# Antibody Fv variants against stress-induced morphogen

The target is stress-induced morphogen from Pseudomonadota.

Target sequence: MNINQARITRFESDLRSAFQVGHLHIEDESHLHAGHAGAASGGGHFKLTIVAPEFEGMTKVARHRAIYAALNSHFPDAIHALTILAYTPSESTH

Starting Fv, numbered sequentially along each chain: VH: QVQLVQSGAEVKKPGASVKVSCKASGYTFTNFEINWVRQATGQGLEWMGWIDARNGNTGYAQKFQGRVTMTRNTSISTAYMELSSLRSEDTAVYYCARQRSVDSVLGFDYWGQGTTVTVSS VL: QSVLTQPPSVSAAPGQKVTISCSGSSSNIGLFDVSWYQQLPGTAPKLLIYDNSERASGIPDRFSGSKSGTSATLGITGLQTGDEADYYCGTLEQGSSLDNVFGGGTKLTVL

The two are predicted to dock like this:
């Protein structure tokens, strides 16, 4: 069992508590960064794709802020870097 | 047409507070963030924080946490920045700027004219 | 100390081309789009480029932007004396607060 897979489960839970998620995928990209997931600091590199209606009417920066707020307790220990692709339902059908 | 008009210059003593206003026109105020950026003479731009005009949520640069308060009054389309416990190094031009809200955009597309705040003993 | 590093100054003759670099890290330019601002003497900054390469309304196509890895570049062709200004890059810094960060600025002199 990879510690980052257990972390992803917790991230998904927190995001589903904060948003009415239509699509949610979190990819562990830690192996793409010097090949050492769970390095000395213990933080991972993740890519998040999320579709939620709460993003309607939000700028990209506002969507990022909302996602960071939902995941706040995981920084910096569990999340070292997070790439975010955040869409409304209408944006995701394109 | 989009316009951000700021209050006039201020002269303050160390330890005082200053409150700068930023009145918006030509767009729907509640659909955008207002950000505050300052610039000391001959220096670069320094971001201070943001306010969501719709709900009043804020975020502040760590350097200003505890000294800055950003508010707004939606009925007059006006944002405010208050900086307390002023020091000489707070002498600067203070700008309000509108965060571009369309699609994926990062960037401040309209800026106020600036408000000079001078802190001297 | 700016999180984003720009050269303090650049210069070129009228009609020439310059580039202005903006060097960041994996926690800012590596994750977020870059904007560029022009500040003419005695005025507020003006948005030139957003989303790395998109020109703001009314900005002529001799201004261009690009991003590669953790660095961004502003290009200005057909230099005019009216382009003499300070130029700033800006982006977000990853963290719980998602701060906006600026480069230290570059003074362009048209000789």
């Amino acid at each position: 069992m990879n510690i980052n897979q257990a972390r992803i489960t917790r991230f998904e839970s927190d995001l589903r508590s904060a948003f009415q998620v239509g699509h949610l995928h979190i990819e562990d990209e830690s192996h793409l960064h010097a090949g050492h997931a769970g390095a000395a600091s213990g933080g991972g590199h993740f890519k998040l794709t999320i579709v939620a209606p709460e993003f309607e009417g939000m700028t990209k920066v506002a969507r990022h802020r909302a996602i960071y707020a939902a995941l706040n307790s995981h920084f910096p220990d569990a999340i070292h870097a997070l790439t975010i692709l955040a869409y409304t339902p209408s944006e995701s059908t394109h | 047409q989009v316009q951000l008009v700021q209050s006039g210059a201020e002269v303050k003593k160390p330890g005082a507070s200053v409150k700068v206003s930023c009145k918006a026109s030509g767009y729907t105020f509640t659909n955008f963030e207002i950000n505050w950026v300052r610039q000391a003479t001959g220096q670069g731009l320094e971001w201070m924080g943001w306010i969501d005009a719709r709900n009043g949520n804020t975020g502040y640069a760590q350097k200003f946490q505890g000294r800055v308060t950003m508010t707004r009054n939606t009925s007059i389309s006006t944002a405010y920045m208050e900086l307390s416990s002023l020091r000489s190094e707070d002498t600067a031009v203070y700008y309000c700027a509108r965060q571009r809200s369309v699609d994926s955009v990062l960037g401040f597309d309209y800026w106020g004219q600036g408000t000079t705040v001078t802190v001297s003993s | 100390q700016s999180v984003l590093t720009q050269p303090p100054s650049v210069s070129a003759a009228p009609g020439q081309k310059v580039t202005i670099s903006c060097s960041g890290s994996s926690s800012n330019i590596g994750l977020f789009d870059v904007s560029w601002y022009q500040q003419l003497p005695g005025t507020a900054p003006k948005l030139l480029i957003y989303d790395n390469s998109e020109r703001a309304s009314g900005i002529p196509d001799r201004f261009s932007g690009s991003k590669s890895g953790t660095s961004a570049t502003l290009g200005i062709t057909g230099l005019q004396t009216g382009d003499e200004a300070d130029y700033y890059c800006g982006t977000l810094e990853q963290g719980s607060s998602l701060d906006n960060v600026f480069g230290g600025g570059t003074k362009l002199t048209v000789l």

All structures and binding outcomes here are computed predictions, with no measurements behind them.

## Heavy-chain p.Asn31Thr

With the starting Fv as the baseline, heavy-chain p.Asn31Thr leaves predicted affinity about the same. Neither asparagine nor threonine makes a lasting contact with the target from this CDR-H1 position, which may be why exchanging one small polar side chain for another matters so little. Elsewhere, the backbone of light-chain Gly95 gains a hydrogen bond to target Tyr68, with no evident benefit. The baseline is unchanged.

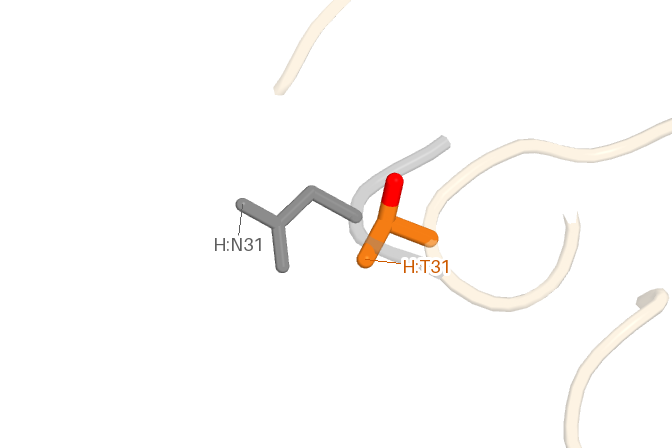
Heavy-chain p.Asn31Thr, with the old side chain in gray and the new in orange; target residues, blue in close-ups, are too distant to appear here. Each close-up shows one of several predicted models, with close polar atoms joined by dashes; the discussion ignores those that don't recur across predictions.

## Heavy-chain p.Gln99Leu

The heavy-chain p.Gln99Leu mutant comes out level with the baseline in the prediction. Glutamine at this CDR-H3 position rests against target Val61, and leucine does the same. The amide therefore seems dispensable, as expected if the side chain mainly supplies packing surface to a nonpolar neighbour. The edit is not kept.

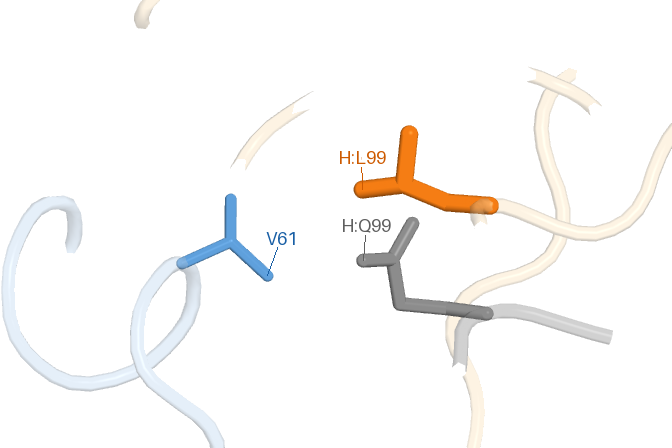
Heavy-chain p.Gln99Leu beside target Val61.

## Heavy-chain p.Gln99Val

Predicted affinity falls with heavy-chain p.Gln99Val. The baseline glutamine lies against target Val61, but the mutant cannot be placed reliably on the target, so its contacts are unknown. Valine is shorter than both glutamine and leucine and branches next to the backbone. Since leucine is tolerated, reach or shape is a likelier problem than the loss of polarity. Heavy-chain Gln99 stays.

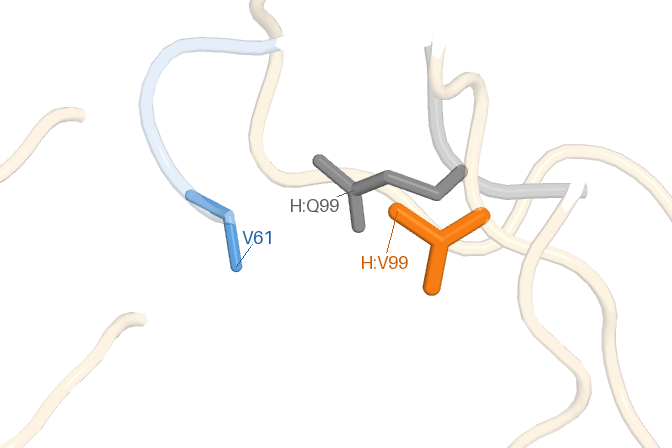
Heavy-chain p.Gln99Val, drawn with target Val61.

## Heavy-chain p.Trp50Gln

The heavy-chain p.Trp50Gln mutant is predicted to bind worse than the baseline. This CDR-H2 tryptophan lies against target Arg65, a common pairing because an aromatic ring offers a flat surface to arginine's aliphatic stem and guanidinium group. The mutant yields no dependable model of the complex, so it is only an inference that the missing ring causes the loss. The tryptophan is retained.

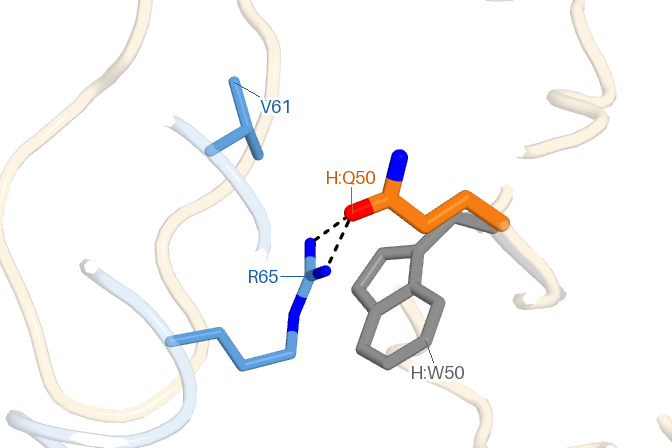
Heavy-chain p.Trp50Gln with target Val61 and Arg65.

## Heavy-chain p.Asn31Thr/p.Val105Leu/p.Leu106Asn

Heavy-chain p.Asn31Thr/p.Val105Leu/p.Leu106Asn comes out far ahead in the prediction. In the baseline CDR-H3, heavy-chain Val105 has no persistent partner on the target, while heavy-chain Leu106 leans on target Val61. The mutant reverses these roles. Heavy-chain Leu105 settles against target Lys60, Val61 and His64, all on a helix, and heavy-chain Asn106 makes no regular contact. Heavy-chain Val102 also comes to rest on target Thr59 and forms a backbone-to-backbone hydrogen bond with target Lys60. In CDR-H1, heavy-chain Thr31 only grazes target Thr59.

Leucine's extra reach plausibly lets it cover the nonpolar parts of this helix and seat the loop more closely. The threonine edit made no difference alone, which points toward the CDR-H3 pair, but neither of those edits is tested separately and neither can take the credit. All three enter the new baseline.

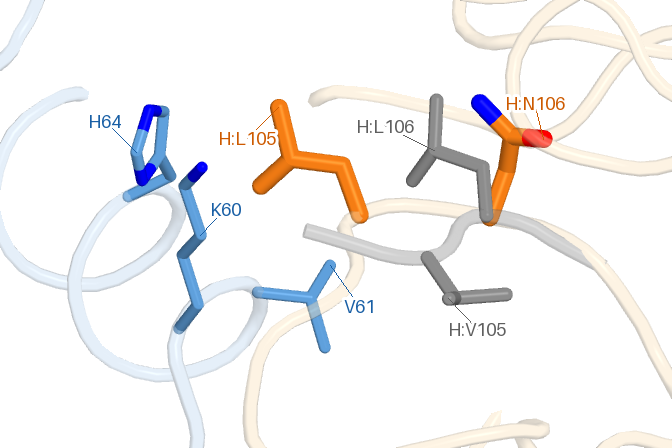
Heavy-chain p.Val105Leu/p.Leu106Asn with target Lys60, Val61 and His64, the old binder overlaid on the new pose.

## Light-chain p.Leu98Asn

Predicted affinity is far lower with light-chain p.Leu98Asn. In the baseline, this CDR-L3 leucine nestles among target His64, Arg65 and Tyr68, and its backbone hydrogen-bonds to that arginine. No trustworthy arrangement emerges for the mutant. Asparagine branches at the same point as leucine, but its amide needs hydrogen-bond partners and is probably a poor substitute for a fitted hydrocarbon side chain. The edit is dropped.

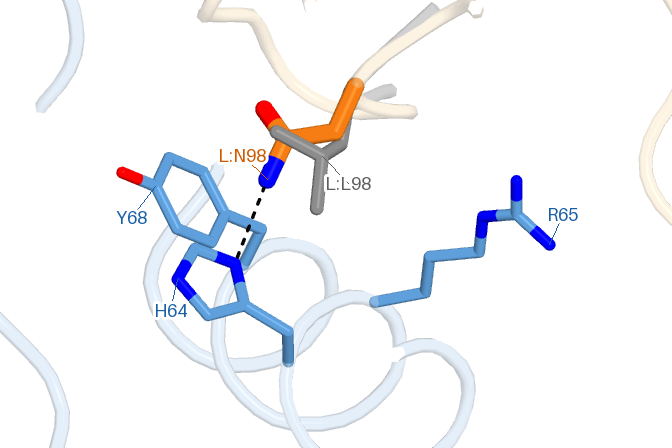
Light-chain p.Leu98Asn with target His64, Arg65 and Tyr68.

## Light-chain p.Leu31His

Predicted affinity rises with light-chain p.Leu31His. Leucine at this CDR-L1 position touches target Ala81, on a strand. Histidine instead hydrogen-bonds to the backbone of target Leu82 and lies against target Thr83. Its ring can both pack and satisfy an exposed backbone group, which may suit this strand better than a purely nonpolar side chain.

CDR-L3 adjusts as well. Contact with target Phe75 passes from light-chain Gln94 to light-chain Ser96. The glutamine loses its hydrogen bond to the backbone of target His80, and the serine loses its bond to target Asn72. The mutant becomes the baseline.

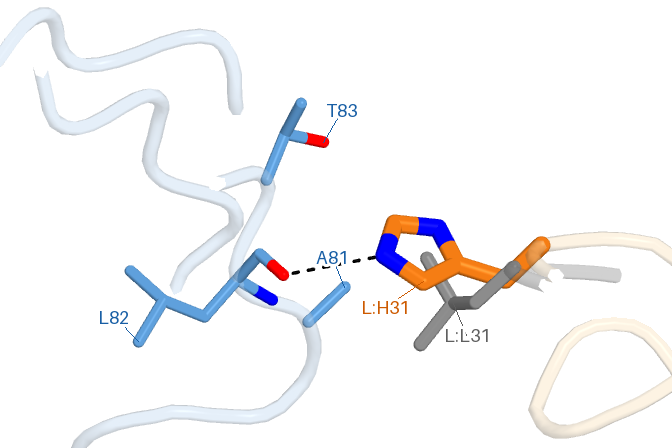
Light-chain p.Leu31His alongside target Ala81, Leu82 and Thr83.

## Light-chain p.Leu98Ile

The light-chain p.Leu98Ile mutant is predicted to bind far worse. Isoleucine still meets target Tyr68, but it gives up leucine's packing against target His64 and Arg65, along with the backbone hydrogen bond to the latter. Heavy-chain Glu33 gains a salt bridge with target Arg65 while losing its packing against target Thr59, and light-chain Ser96 leaves target Phe75.

Leucine and isoleucine are equal in size and both nonpolar, so the position of the branch appears to be critical. The new salt bridge does not compensate, and the baseline keeps leucine.

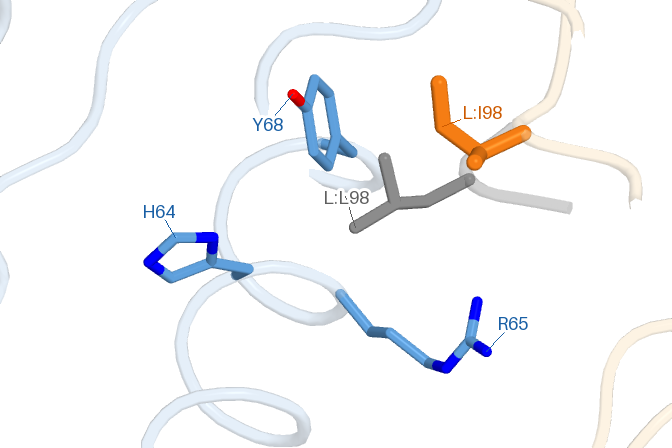
Light-chain p.Leu98Ile, shown with target His64, Arg65 and Tyr68.

## Heavy-chain p.Glu33Asp

Heavy-chain p.Glu33Asp comes out behind in the prediction. The CDR-H1 glutamate hydrogen-bonds to target Thr59 and lies against both that residue and target Val61. Aspartate keeps the threonine interactions but, being a methylene shorter, no longer reaches the valine.

Other contacts appear: heavy-chain Trp50 meets target Ala62, and light-chain Gln94 and Ser96 regain their hydrogen bonds to the target His80 backbone and target Asn72, respectively. With the charge unchanged, the result suggests that glutamate's length matters more than these additions. The edit is not adopted.

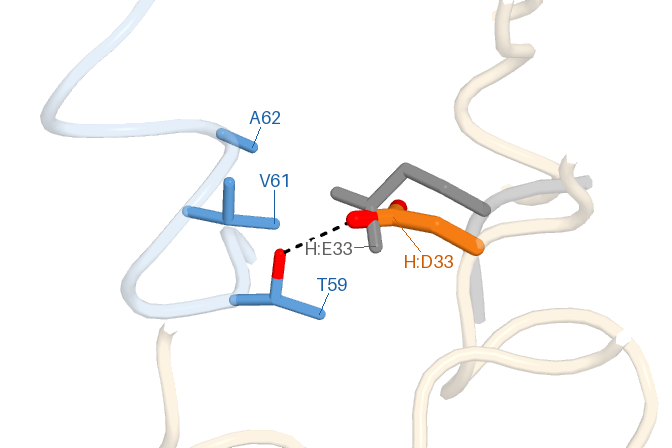
Heavy-chain p.Glu33Asp near target Thr59, Val61 and Ala62.

## Heavy-chain p.Ser104Glu

With heavy-chain p.Ser104Glu, predicted affinity is lower than the baseline's. The CDR-H3 serine just brushes target Lys60 and Val61. Glutamate brushes only the lysine and forms no salt bridge with it, despite their opposite charges. Heavy-chain Glu33 also loses touch with target Val61. The long side chain may disturb how the loop sits, although such marginal contacts do not explain the result well. Serine remains.

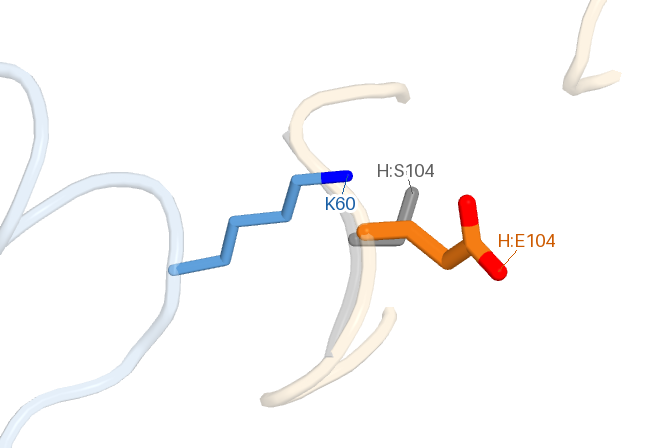
Heavy-chain p.Ser104Glu with target Lys60.

## Heavy-chain p.Arg54Glu and light-chain p.His31Arg/p.Gln94Arg

Combining heavy-chain p.Arg54Glu with light-chain p.His31Arg/p.Gln94Arg makes predicted affinity fall sharply. Each replaced residue both packs and hydrogen-bonds in the baseline. Heavy-chain Arg54, in CDR-H2, rests on target Gly57 and bonds to its backbone. Light-chain His31 bonds to the backbone of target Leu82 and touches target Thr83. Light-chain Gln94 bonds to target Tyr68 while lying against it and target Ala81.

The mutant's placement is too uncertain to read contacts from. A charge reversal and two long, positive side chains could each upset the fit, and their effects cannot be separated. None of the edits is kept.

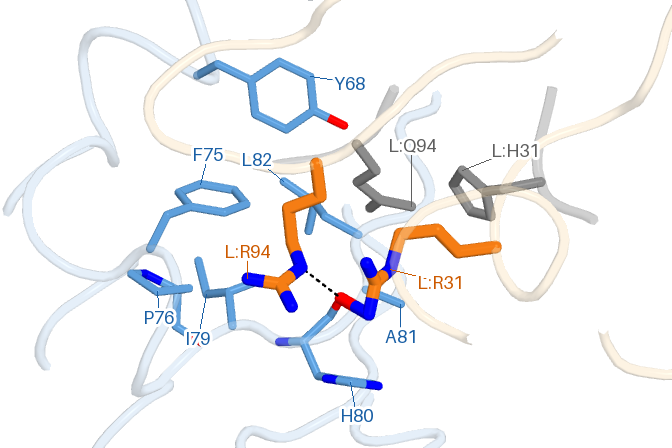
Light-chain p.His31Arg/p.Gln94Arg with nearby target residues, including Tyr68, Phe75, His80, Ala81 and Leu82.

## Light-chain p.Leu98Gln

Light-chain p.Leu98Gln comes out far behind in the prediction. Of leucine's contacts with target His64, Arg65 and Tyr68, glutamine retains only the packing against the tyrosine. Heavy-chain Glu33 again forms a salt bridge with target Arg65, this time losing both its hydrogen bond and its packing with target Thr59. Taken with the asparagine and isoleucine mutants, this suggests that the site needs leucine's shape and its nonpolar character together. The baseline stands.

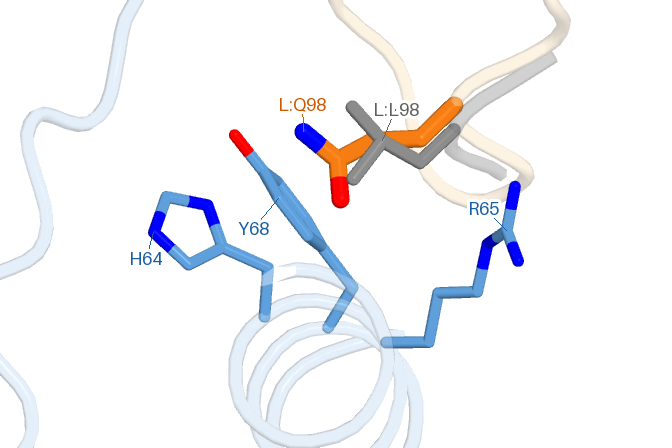
Light-chain p.Leu98Gln beside target His64, Arg65 and Tyr68.

## Heavy-chain p.Glu33Tyr

The heavy-chain p.Glu33Tyr mutant has far lower predicted affinity. Glutamate fits against target Thr59 and Val61 and hydrogen-bonds to the threonine, whereas the tyrosine mutant gives no reliable complex to inspect. A bulky, rigid ring may crowd this spot, and removing the charge may also matter. As aspartate loses ground too, the position seems to favor glutamate's particular length and flexibility. The edit is discarded.

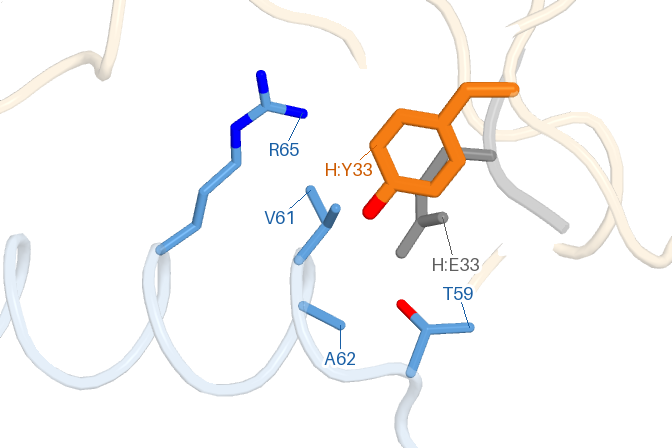
Heavy-chain p.Glu33Tyr with target Thr59, Val61, Ala62 and Arg65.

## Heavy-chain p.Asp109Gly

The heavy-chain p.Asp109Gly mutant is predicted to bind better than the baseline. Neither residue holds a contact with the target from this position near the end of CDR-H3. Elsewhere there are only losses: heavy-chain Glu33 parts from target Val61, and heavy-chain Arg54 no longer hydrogen-bonds to the backbone of target Gly57.

The contacts do not account for the gain. Removing a charge or allowing the backbone more freedom might help the loop settle, but that is conjecture. The edit joins the baseline.

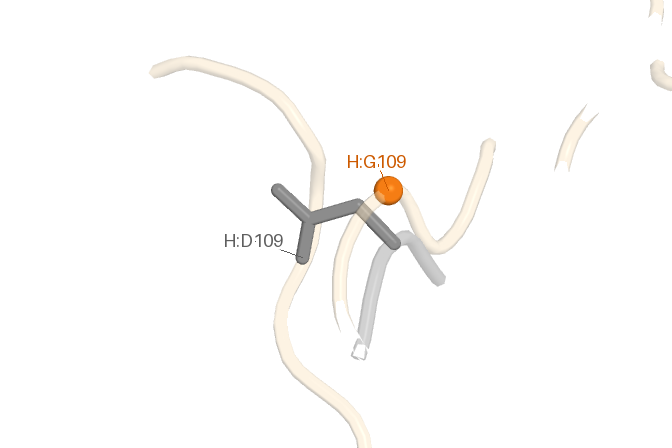
Heavy-chain p.Asp109Gly, with no target residue near enough to draw.

## Heavy-chain p.Trp50His

Predicted affinity holds about steady with heavy-chain p.Trp50His. Like tryptophan, histidine lies against target Arg65, and it adds a hydrogen bond to that residue. The bond may make up for the smaller ring. Given the decline with glutamine, a flat aromatic surface looks like the useful feature here. The baseline retains tryptophan.

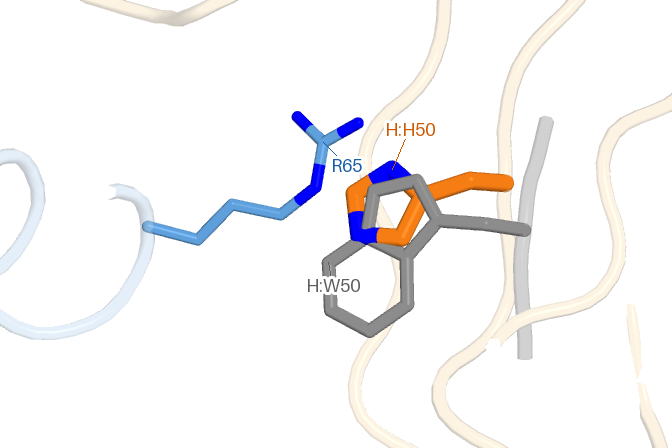
Heavy-chain p.Trp50His next to target Arg65.

## Heavy-chain p.Ser104Asp

The heavy-chain p.Ser104Asp mutant is predicted to bind about as well as the baseline. Aspartate, like serine, makes only glancing contact with target Lys60 and Val61. Negative charge alone is therefore unlikely to explain the glutamate result. Length is a more plausible cause, though the two mutants are built on different baselines. The edit is not carried forward.

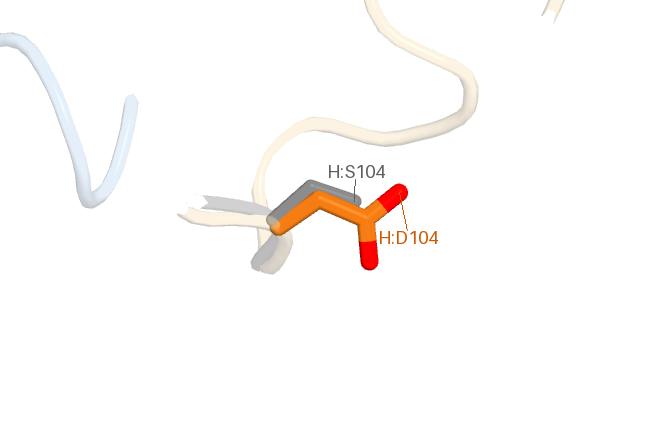
Heavy-chain p.Ser104Asp, with no target residue within drawing range.

## The resulting design

The best design overall carries heavy-chain p.Asn31Thr/p.Val105Leu/p.Leu106Asn/p.Asp109Gly and light-chain p.Leu31His. It is predicted to bind far better than the starting Fv, and its interface is modelled with confidence.

Its sequence: VH: QVQLVQSGAEVKKPGASVKVSCKASGYTFTTFEINWVRQATGQGLEWMGWIDARNGNTGYAQKFQGRVTMTRNTSISTAYMELSSLRSEDTAVYYCARQRSVDSLNGFGYWGQGTTVTVSS VL: QSVLTQPPSVSAAPGQKVTISCSGSSSNIGHFDVSWYQQLPGTAPKLLIYDNSERASGIPDRFSGSKSGTSATLGITGLQTGDEADYYCGTLEQGSSLDNVFGGGTKLTVL

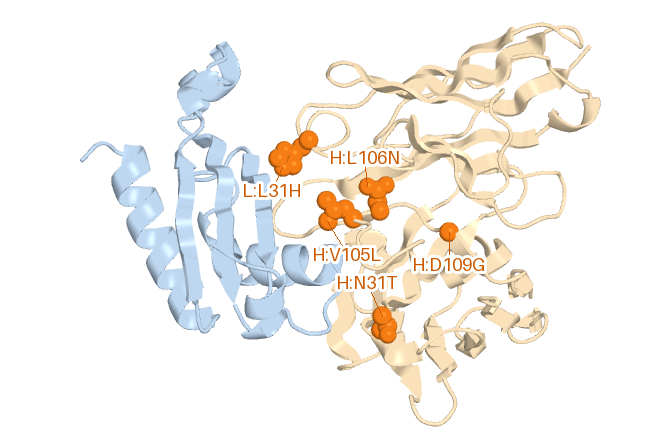
The whole final complex, with the target in pale blue, the binder in pale orange and side chains that differ from the start as orange spheres.

## What this target wants from a binder

The predictions favor closely fitted leucines on the target helix. Light-chain Leu98 lies against target His64, Arg65 and Tyr68, and heavy-chain Leu105 covers target Lys60, Val61 and His64, although its benefit is seen only alongside other edits. An aromatic ring at heavy-chain position 50, tryptophan or histidine, suits target Arg65. At the start of the helix, heavy-chain Glu33 hydrogen-bonds to target Thr59, while heavy-chain Val102 rests on that threonine and pairs its backbone with that of target Lys60.

Along the target strand, the predictions favor side chains that both pack and hydrogen-bond. Light-chain His31 engages the backbone of target Leu82, and light-chain Gln94 bonds to target Tyr68 and to the backbone of target His80 and Leu82. Away from direct contact, glycine is preferred to aspartate at heavy-chain position 109.

The edits to avoid, by the same predictions, are isoleucine, asparagine or glutamine at light-chain position 98, and aspartate or tyrosine at heavy-chain position 33. Heavy-chain Gln50, Val99 and Glu104 are also disfavored, as is the combination of heavy-chain Glu54 with light-chain Arg31 and Arg94. Even a conservative edit can be costly where the fit is close, and a salt bridge to target Arg65 does not appear to replace lost packing on the helix.